# Side-chain swaps in a nanobody directed at a nucleoside deaminase

A methionine on a β-strand marked the site addressed on the target, a nucleoside deaminase from Alcaligenaceae. Helices and loops completed the surface with a mixture of aliphatic, polar and charged side chains. The binder was a nanobody (VHH). All structures and outcomes described here were computed, and none was tested in the laboratory.

Target sequence: MTNTYVDSTELSPRDMKLLRQTIVLSEQSKNSGRHPFAALVADGNGTIVCMAGNNSMPPEGDPTQHAELRAAAEAAKLLSPEELAKCTLYTSAEPCCMCSGAIYWCGIGRVVYALAEEKLLELTGDHPENPTFSLPCREVFARGQRPVTVIGPLIEEEAAVPHHGFWT

Starting nanobody: EVQLVESGGGLVQPGGSLRLSCAASGGTIYGALIGWFRQAPGKEREFVAAINQFLDYTAYADSVKGRFTISADNSKNTAYLQMNSLKPEDTAVYYCAKHDDFSLIDWGQGTLVTVSS

A model of the two together, with the target as the first chain:
């Protein structure tokens, strides 16, 4: 047994609705003066358990406070491991390797992401506030001891809208 | 600090209606996930309903769908739970909860709803 993630294109209308809601939340993050990223966690019934935007800049935040990490960590405080395994994390952008590790450790079973990290890099370039790591989330999950279902990229043109003009 | 105060509980006959209010202070409900939960004596707390106005999102427990309606009024910084066709099984202490991306879940003190003839 060598592969511990599941690459999938199976989507429900609920998945797409929740994913689009992360894009709405990413615009809210931008409008509040923060980086345009957001994530939410939904349980096995599709009920939103928690949501988070980016909080990676001082003085209020720190560099580890990415949307996906914050959402996963909060969900882990609220739910049992059995419940977390049935959760899906939805995110406006592909989780970086740090956030992928957080998703894995929290025991979340499924990730749906919109804007690929490669496409995000084209938008951010060498901006000092977003030095992209370029380690795909699938590579991180492939090294784990339990499967994580990954779906994405999806609706990248929509997901990119909050980033337009932000990194320049 | 955010504080939540529930009100509107009371004694009502089966088939009756009540409207619960959750008034927030120290923080806005706009953009927040607001939920109602209930706990009957000797039972675990259970989810009832949730709303996020900014996301145009609502959710309900199966046991209350079609009978309960969650709503919010941003100008009053208050969320509501309209409870219709009440049953004795709805008897519980009802709690409001608020969550946003800057805070942990904040809970109210609860309001008692008793449904009995």
């Amino acid at each position: 047994m060598t592969n511990t993630y599941v690459d999938s294109t199976e989507l429900s209308p609920r998945d797409m609705k929740l994913l689009r809601q992360t894009i709405v939340l990413s615009e809210q993050s931008k409008n509040s003066g923060r980086h345009p990223f957001a994530a939410l966690v939904a349980d096995g019934n599709g009920t939103i358990v928690c949501m988070a935007g980016n909080n990676s800049m001082p003085p209020e935040g720190d560099p580890t406070q990415h949307a996906e990490l914050r959402a996963a960590a909060e969900a882990a405080k609220l739910l049992s491991p059995e419940e977390l395994a049935k959760c899906t994390l939805y995110t406006s952008a592909e989780p970086c390797c740090m956030c992928s590790g957080a998703i894995y450790w929290c025991g979340i079973g499924r990730v749906v992401y919109a804007l690929a990290e490669e496409k995000l890099l084209e938008l951010t370039g060498d901006h000092p506030e977003n030095p992209t790591f370029s380690l795909p989330c699938r590579e991180v999950f492939a090294r784990g001891q339990r499967p994580v279902t990954v779906i994405g990229p999806l609706i990248e043109e929509e997901a990119a809208v909050p980033h337009h003009g932000f990194w320049t | 600090e955010v504080q939540l105060v529930e009100s509107g509980g009371g004694l009502v006959q089966p088939g009756g209606s009540l409207r619960l209010s959750c008034a927030a202070s120290g923080g806005t409900i706009y953009g927040a996930l607001i939920g109602w939960f209930r706990q009957a004596p000797g039972k675990e707390r259970e989810f009832v309903a949730a709303i996020n106005q900014f996301l145009d999102y609502t959710a309900y427990a199966d046991s209350v769908k079609g009978r309960f309606t969650i709503s919010a009024d941003n100008s009053k910084n208050t969320a509501y739970l309209q409870m219709n066709s009440l049953k004795p099984e709805d008897t519980a202490v009802y709690y409001c909860a608020k969550h946003d991306d800057f805070s942990l879940i904040d809970w109210g003190q609860g309001t008692l709803v008793t449904v009995s003839s």

Residues were numbered sequentially along each chain, not by an antibody scheme. In the starting model, the binder's CDR2 residues F54 and L55 lay against the target helix bearing Q21, V24, L25 and Q28. Binder L33, F47 and Y57 covered target loop residues T47 and I48. CDR3 followed the target strand from C50 to G53, which held the methionine, M51, and also reached R34, R70 and L78. Each candidate carried one swap, chosen by a script, and was compared with the incumbent, the best design up to that point.

## L104H

The CDR3 swap L104H was predicted to be harmful. The leucine had only grazed E74 and K77 on a target helix. The histidine candidate could not be placed reliably on the target, and such light original contacts did not explain the decline.

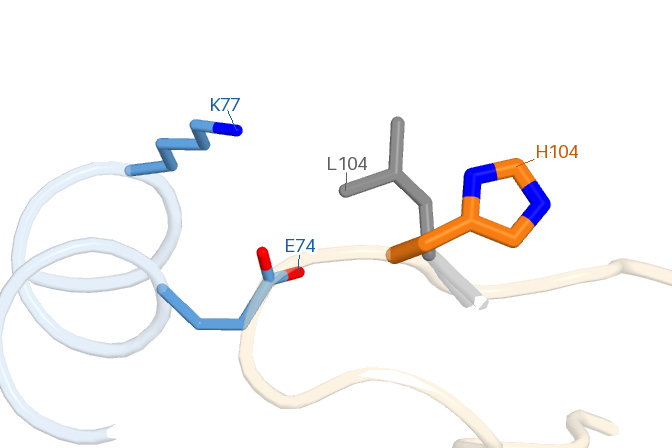
L104H overlaid on the earlier pose near target E74 and K77, with the old side chain gray, the new one orange and target residues blue. Each close-up shows one of several predicted models, with close polar atoms joined by dashes; the text goes by what most predictions agree on, which may be fewer bonds.

## F102R

F102R, also in CDR3, was inferior to the starting design by the score. The phenylalanine had rested against target R34, and the candidate's binding position was uncertain. An aromatic ring can lie along an arginine side chain, whereas another arginine brings a like charge, so repulsion was a possible cause.

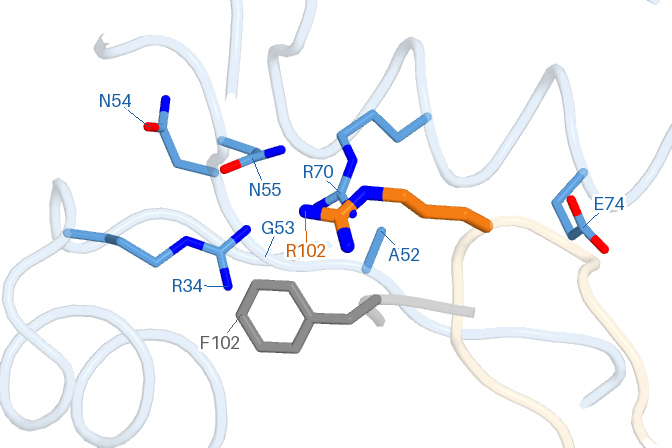
F102R overlaid on the earlier pose, among target residues including R34, N55 and R70.

## D100N

D100N was predicted to be harmful, and the starting design remained the incumbent. This CDR3 aspartate had made only marginal contact with target M51. Asparagine kept the shape and removed the charge, but yielded no dependable model of the complex, leaving the reason unresolved.

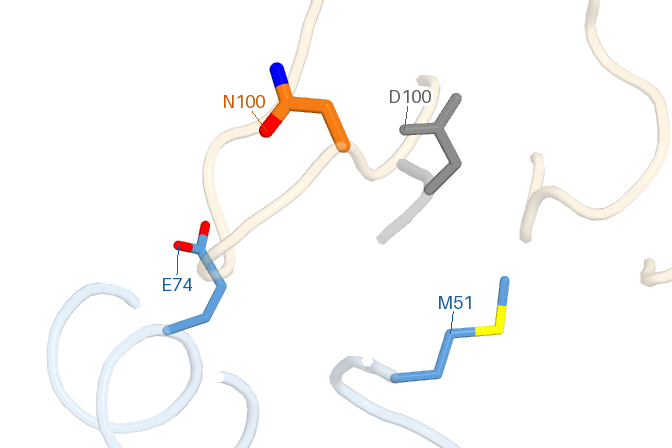
D100N overlaid on the earlier pose beside target M51 and E74.

## F54L

The CDR2 swap F54L was far superior by the score and was carried forward. Leucine lay against the same target helix residues as phenylalanine had, V24 and Q28. The smaller, branched side chain may have fitted that surface more comfortably, although the unchanged partners did not account for so large a gain.

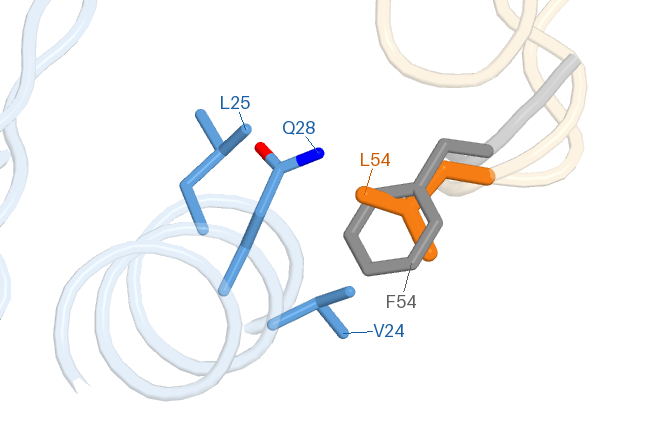
F54L beside target V24, L25 and Q28.

## L54P

Replacing the new leucine, in L54P, was predicted to be very harmful. The incumbent's contacts with target V24 and Q28 gave way to a complex that could not be modelled with confidence. Proline restricts the backbone and lacks an amide hydrogen, so it may have distorted CDR2.

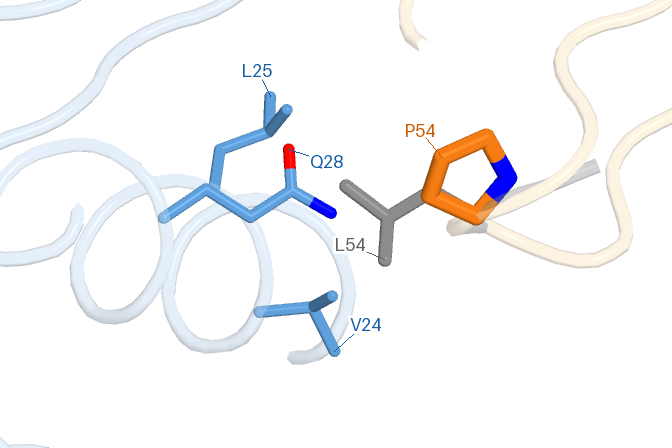
L54P with target V24, L25 and Q28.

## L55S

L55S was far inferior to the F54L incumbent by the score. This CDR2 leucine had nestled against target Q21, V24 and L25 while its backbone hydrogen-bonded to Q21. No trustworthy placement emerged for the serine candidate. A short, polar side chain probably could not cover this largely aliphatic patch.

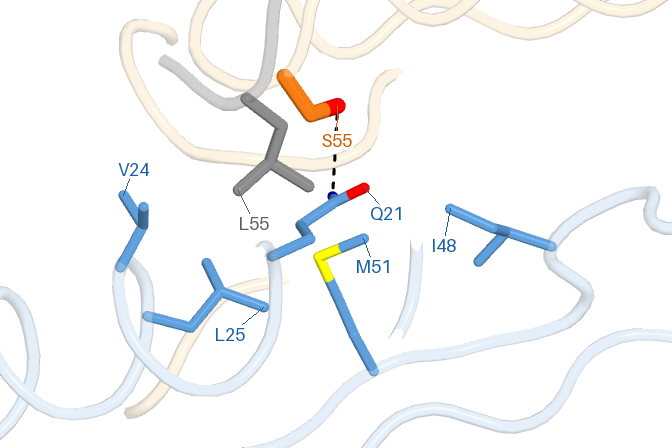
L55S with target Q21, V24, L25, I48 and M51.

## D101L

The CDR3 swap D101L was predicted to be helpful and joined F54L in the incumbent. The aspartate had formed salt bridges with target R34 and R70 and a hydrogen bond to the backbone of G53. Leucine gave up the salt bridges and settled between the target's helix (L25, Q28, S29) and strand (M51, A52, G53). Its backbone bonded to the G53 backbone and retained a hydrogen bond to R70.

Elsewhere, binder L33 gained contact with target M51, and binder F102 with target S29 and S32. Filling the space between helix and strand with a nonpolar group appeared to be worth more than pairing charges, which carries a cost in displaced water.

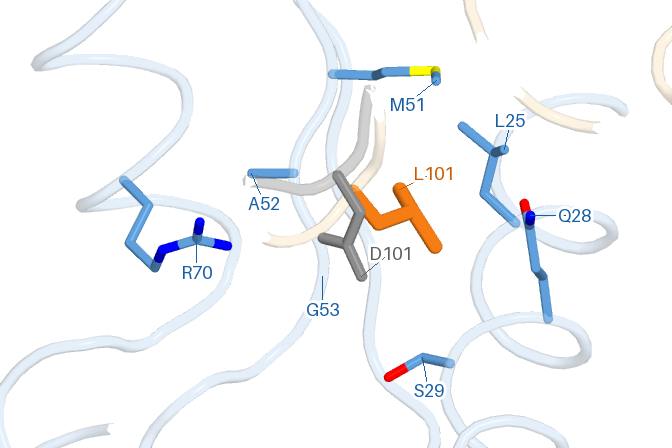
D101L among target L25, Q28, S29, M51, A52, G53 and R70.

## G31T

G31T, in CDR1, was predicted to be harmless, but offered no advantage and was not kept. Glycine had brushed target Q28 and M51, and threonine made fuller contact with Q28. The position evidently had room for a small side chain without needing one.

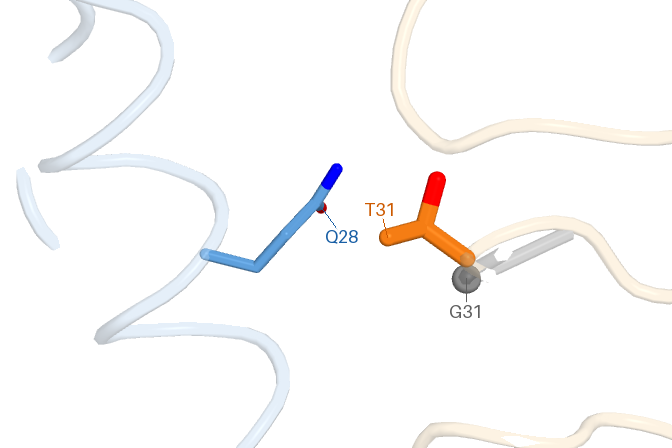
G31T next to target Q28.

## Y57L

By the score, the CDR2 swap Y57L was far inferior to the incumbent. Tyrosine had both leaned on target I48 and hydrogen-bonded to its backbone. Leucine preserved the nonpolar contact but had no hydroxyl to make the bond. This suggested that the bond, perhaps together with the ring's reach, secured CDR2 to the target loop.

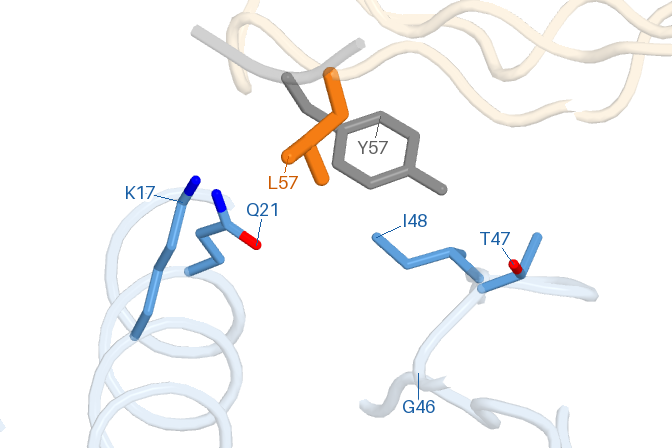
Y57L with target K17, Q21, G46, T47 and I48.

## L101Y

L101Y was predicted to be strongly harmful. Tyrosine added hydrogen bonds to the backbone of target Q28 and S29, but lost the contact with L25 and the backbone pairing with G53. Binder H99 also lost its bond to the target M51 backbone, while binder F102 left target S29 and gained a backbone bond to R70. The long ring seemed to have pushed CDR3 out of register with the strand, a cost the new bonds did not repay.

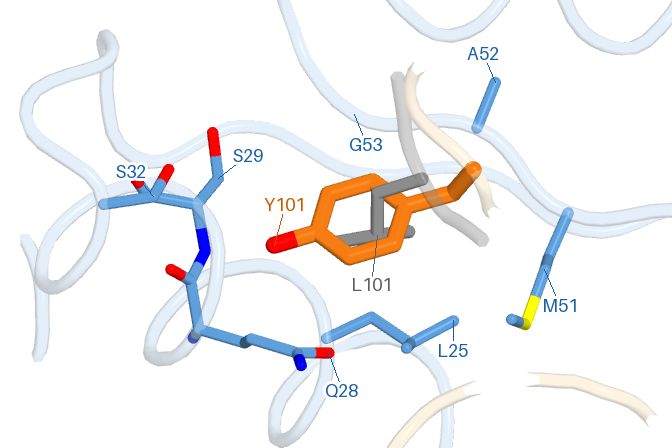
L101Y among target L25, Q28, S29, S32, M51, A52 and G53.

## L101S

A smaller residue at the same position, L101S, was inferior by the score. Serine preserved the backbone hydrogen bonds to target G53 and R70, but of leucine's packing partners only A52 remained. The likely cost was the space left unfilled between helix and strand.

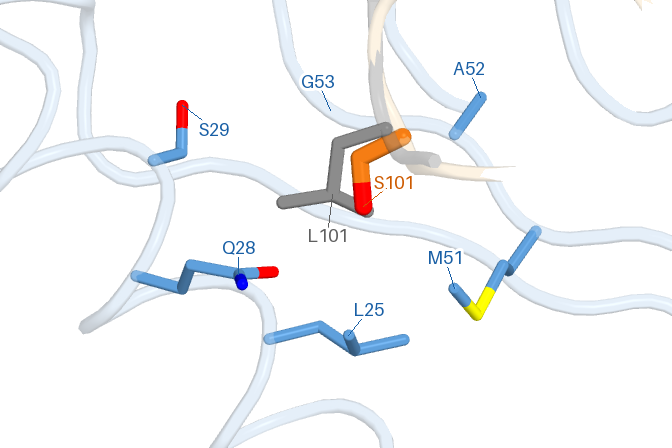
L101S with target L25, Q28, S29, M51, A52 and G53.

## N52M

The CDR2 swap N52M was about level with the incumbent by the score and was not adopted. Asparagine had scarcely reached target M51, whereas methionine lay against both L25 and M51, and binder F102 gained a backbone bond to target R70. The added contacts brought no net benefit, for reasons the model did not reveal.

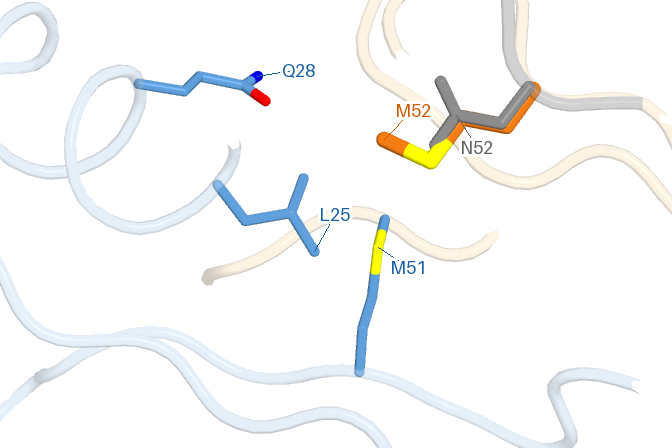
N52M beside target L25, Q28 and M51.

## L55S, repeated

L55S, now made in the F54L/D101L incumbent, was again predicted to be very harmful. This time the contacts could be compared. Serine still touched target Q21, but lost V24, L25 and the backbone hydrogen bond to Q21. A new contact between binder Y57 and target L18 did not compensate, supporting the inference that position 55 needed nonpolar bulk.

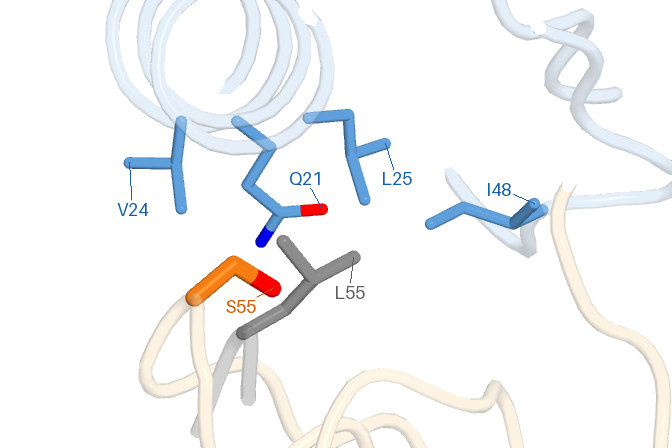
L55S with target Q21, V24, L25 and I48.

## H99N

H99N, in CDR3, was superior by the score and entered the incumbent. Like histidine, asparagine touched target C50 and hydrogen-bonded to the M51 backbone, and it also packed against M51. Binder I105 lost its contact with target L78. The compact amide may have allowed a closer approach to the strand while preserving the polar link.

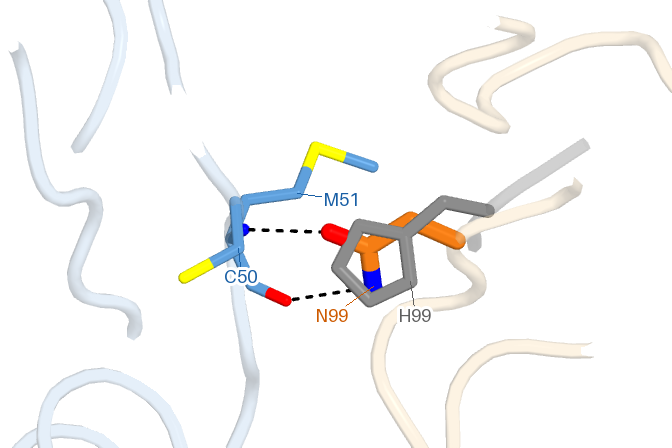
H99N against target C50 and M51.

## L101F

L101F was predicted to be harmful, so leucine stayed. Phenylalanine kept the backbone bonds to target G53 and R70 and most of the packing, but exchanged contact with L25 for S29. Binder I105 regained target L78. Like tyrosine and serine, phenylalanine missed L25, suggesting that leucine's branched shape mattered as well as its nonpolar character.

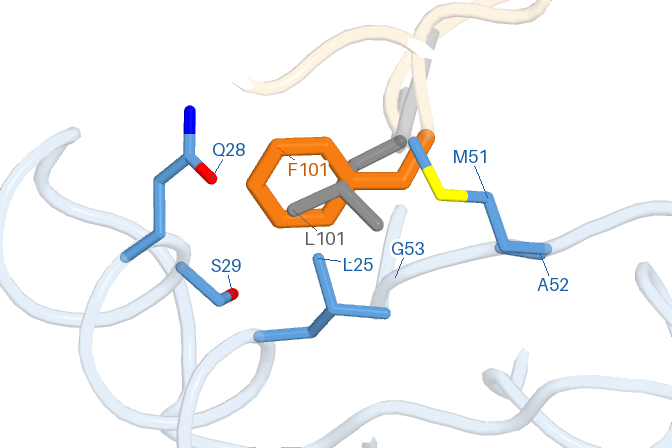
L101F among target L25, Q28, S29, M51, A52 and G53.

## F54L/H99N/D101L

The best design overall combined F54L/H99N/D101L. It was far superior to the starting nanobody by the score, and its interface was predicted with confidence.

Final nanobody: EVQLVESGGGLVQPGGSLRLSCAASGGTIYGALIGWFRQAPGKEREFVAAINQLLDYTAYADSVKGRFTISADNSKNTAYLQMNSLKPEDTAVYYCAKNDLFSLIDWGQGTLVTVSS

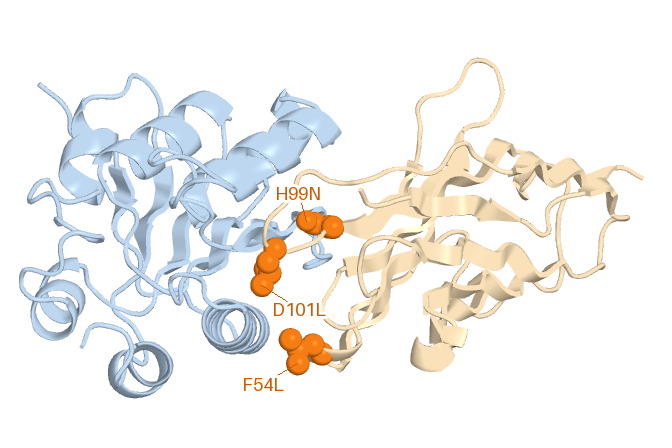
The final complex, with the target pale blue, the binder pale orange and the side chains of F54L/H99N/D101L as orange spheres.

The predictions favored a binder that presented leucines to the target helix running from Q21 to S29. Binder L54 met V24 and Q28, L55 covered Q21, V24 and L25, and L101 bridged from that helix to the strand around M51. They also favored hydrogen bonds to the target's backbone: tyrosine at binder position 57 for I48, a compact amide at 99 for M51, and the main chain at 101 for G53. Phenylalanine was preferred over arginine at 102, beside target R34.

The choices to avoid, by these predictions, were phenylalanine or proline at binder position 54, serine at 55, leucine at 57, and aspartate, serine or the tested aromatics at 101. D100 and L104 fared better than their replacements despite their slight contacts, while extra packing from positions 31 and 52 made no appreciable difference.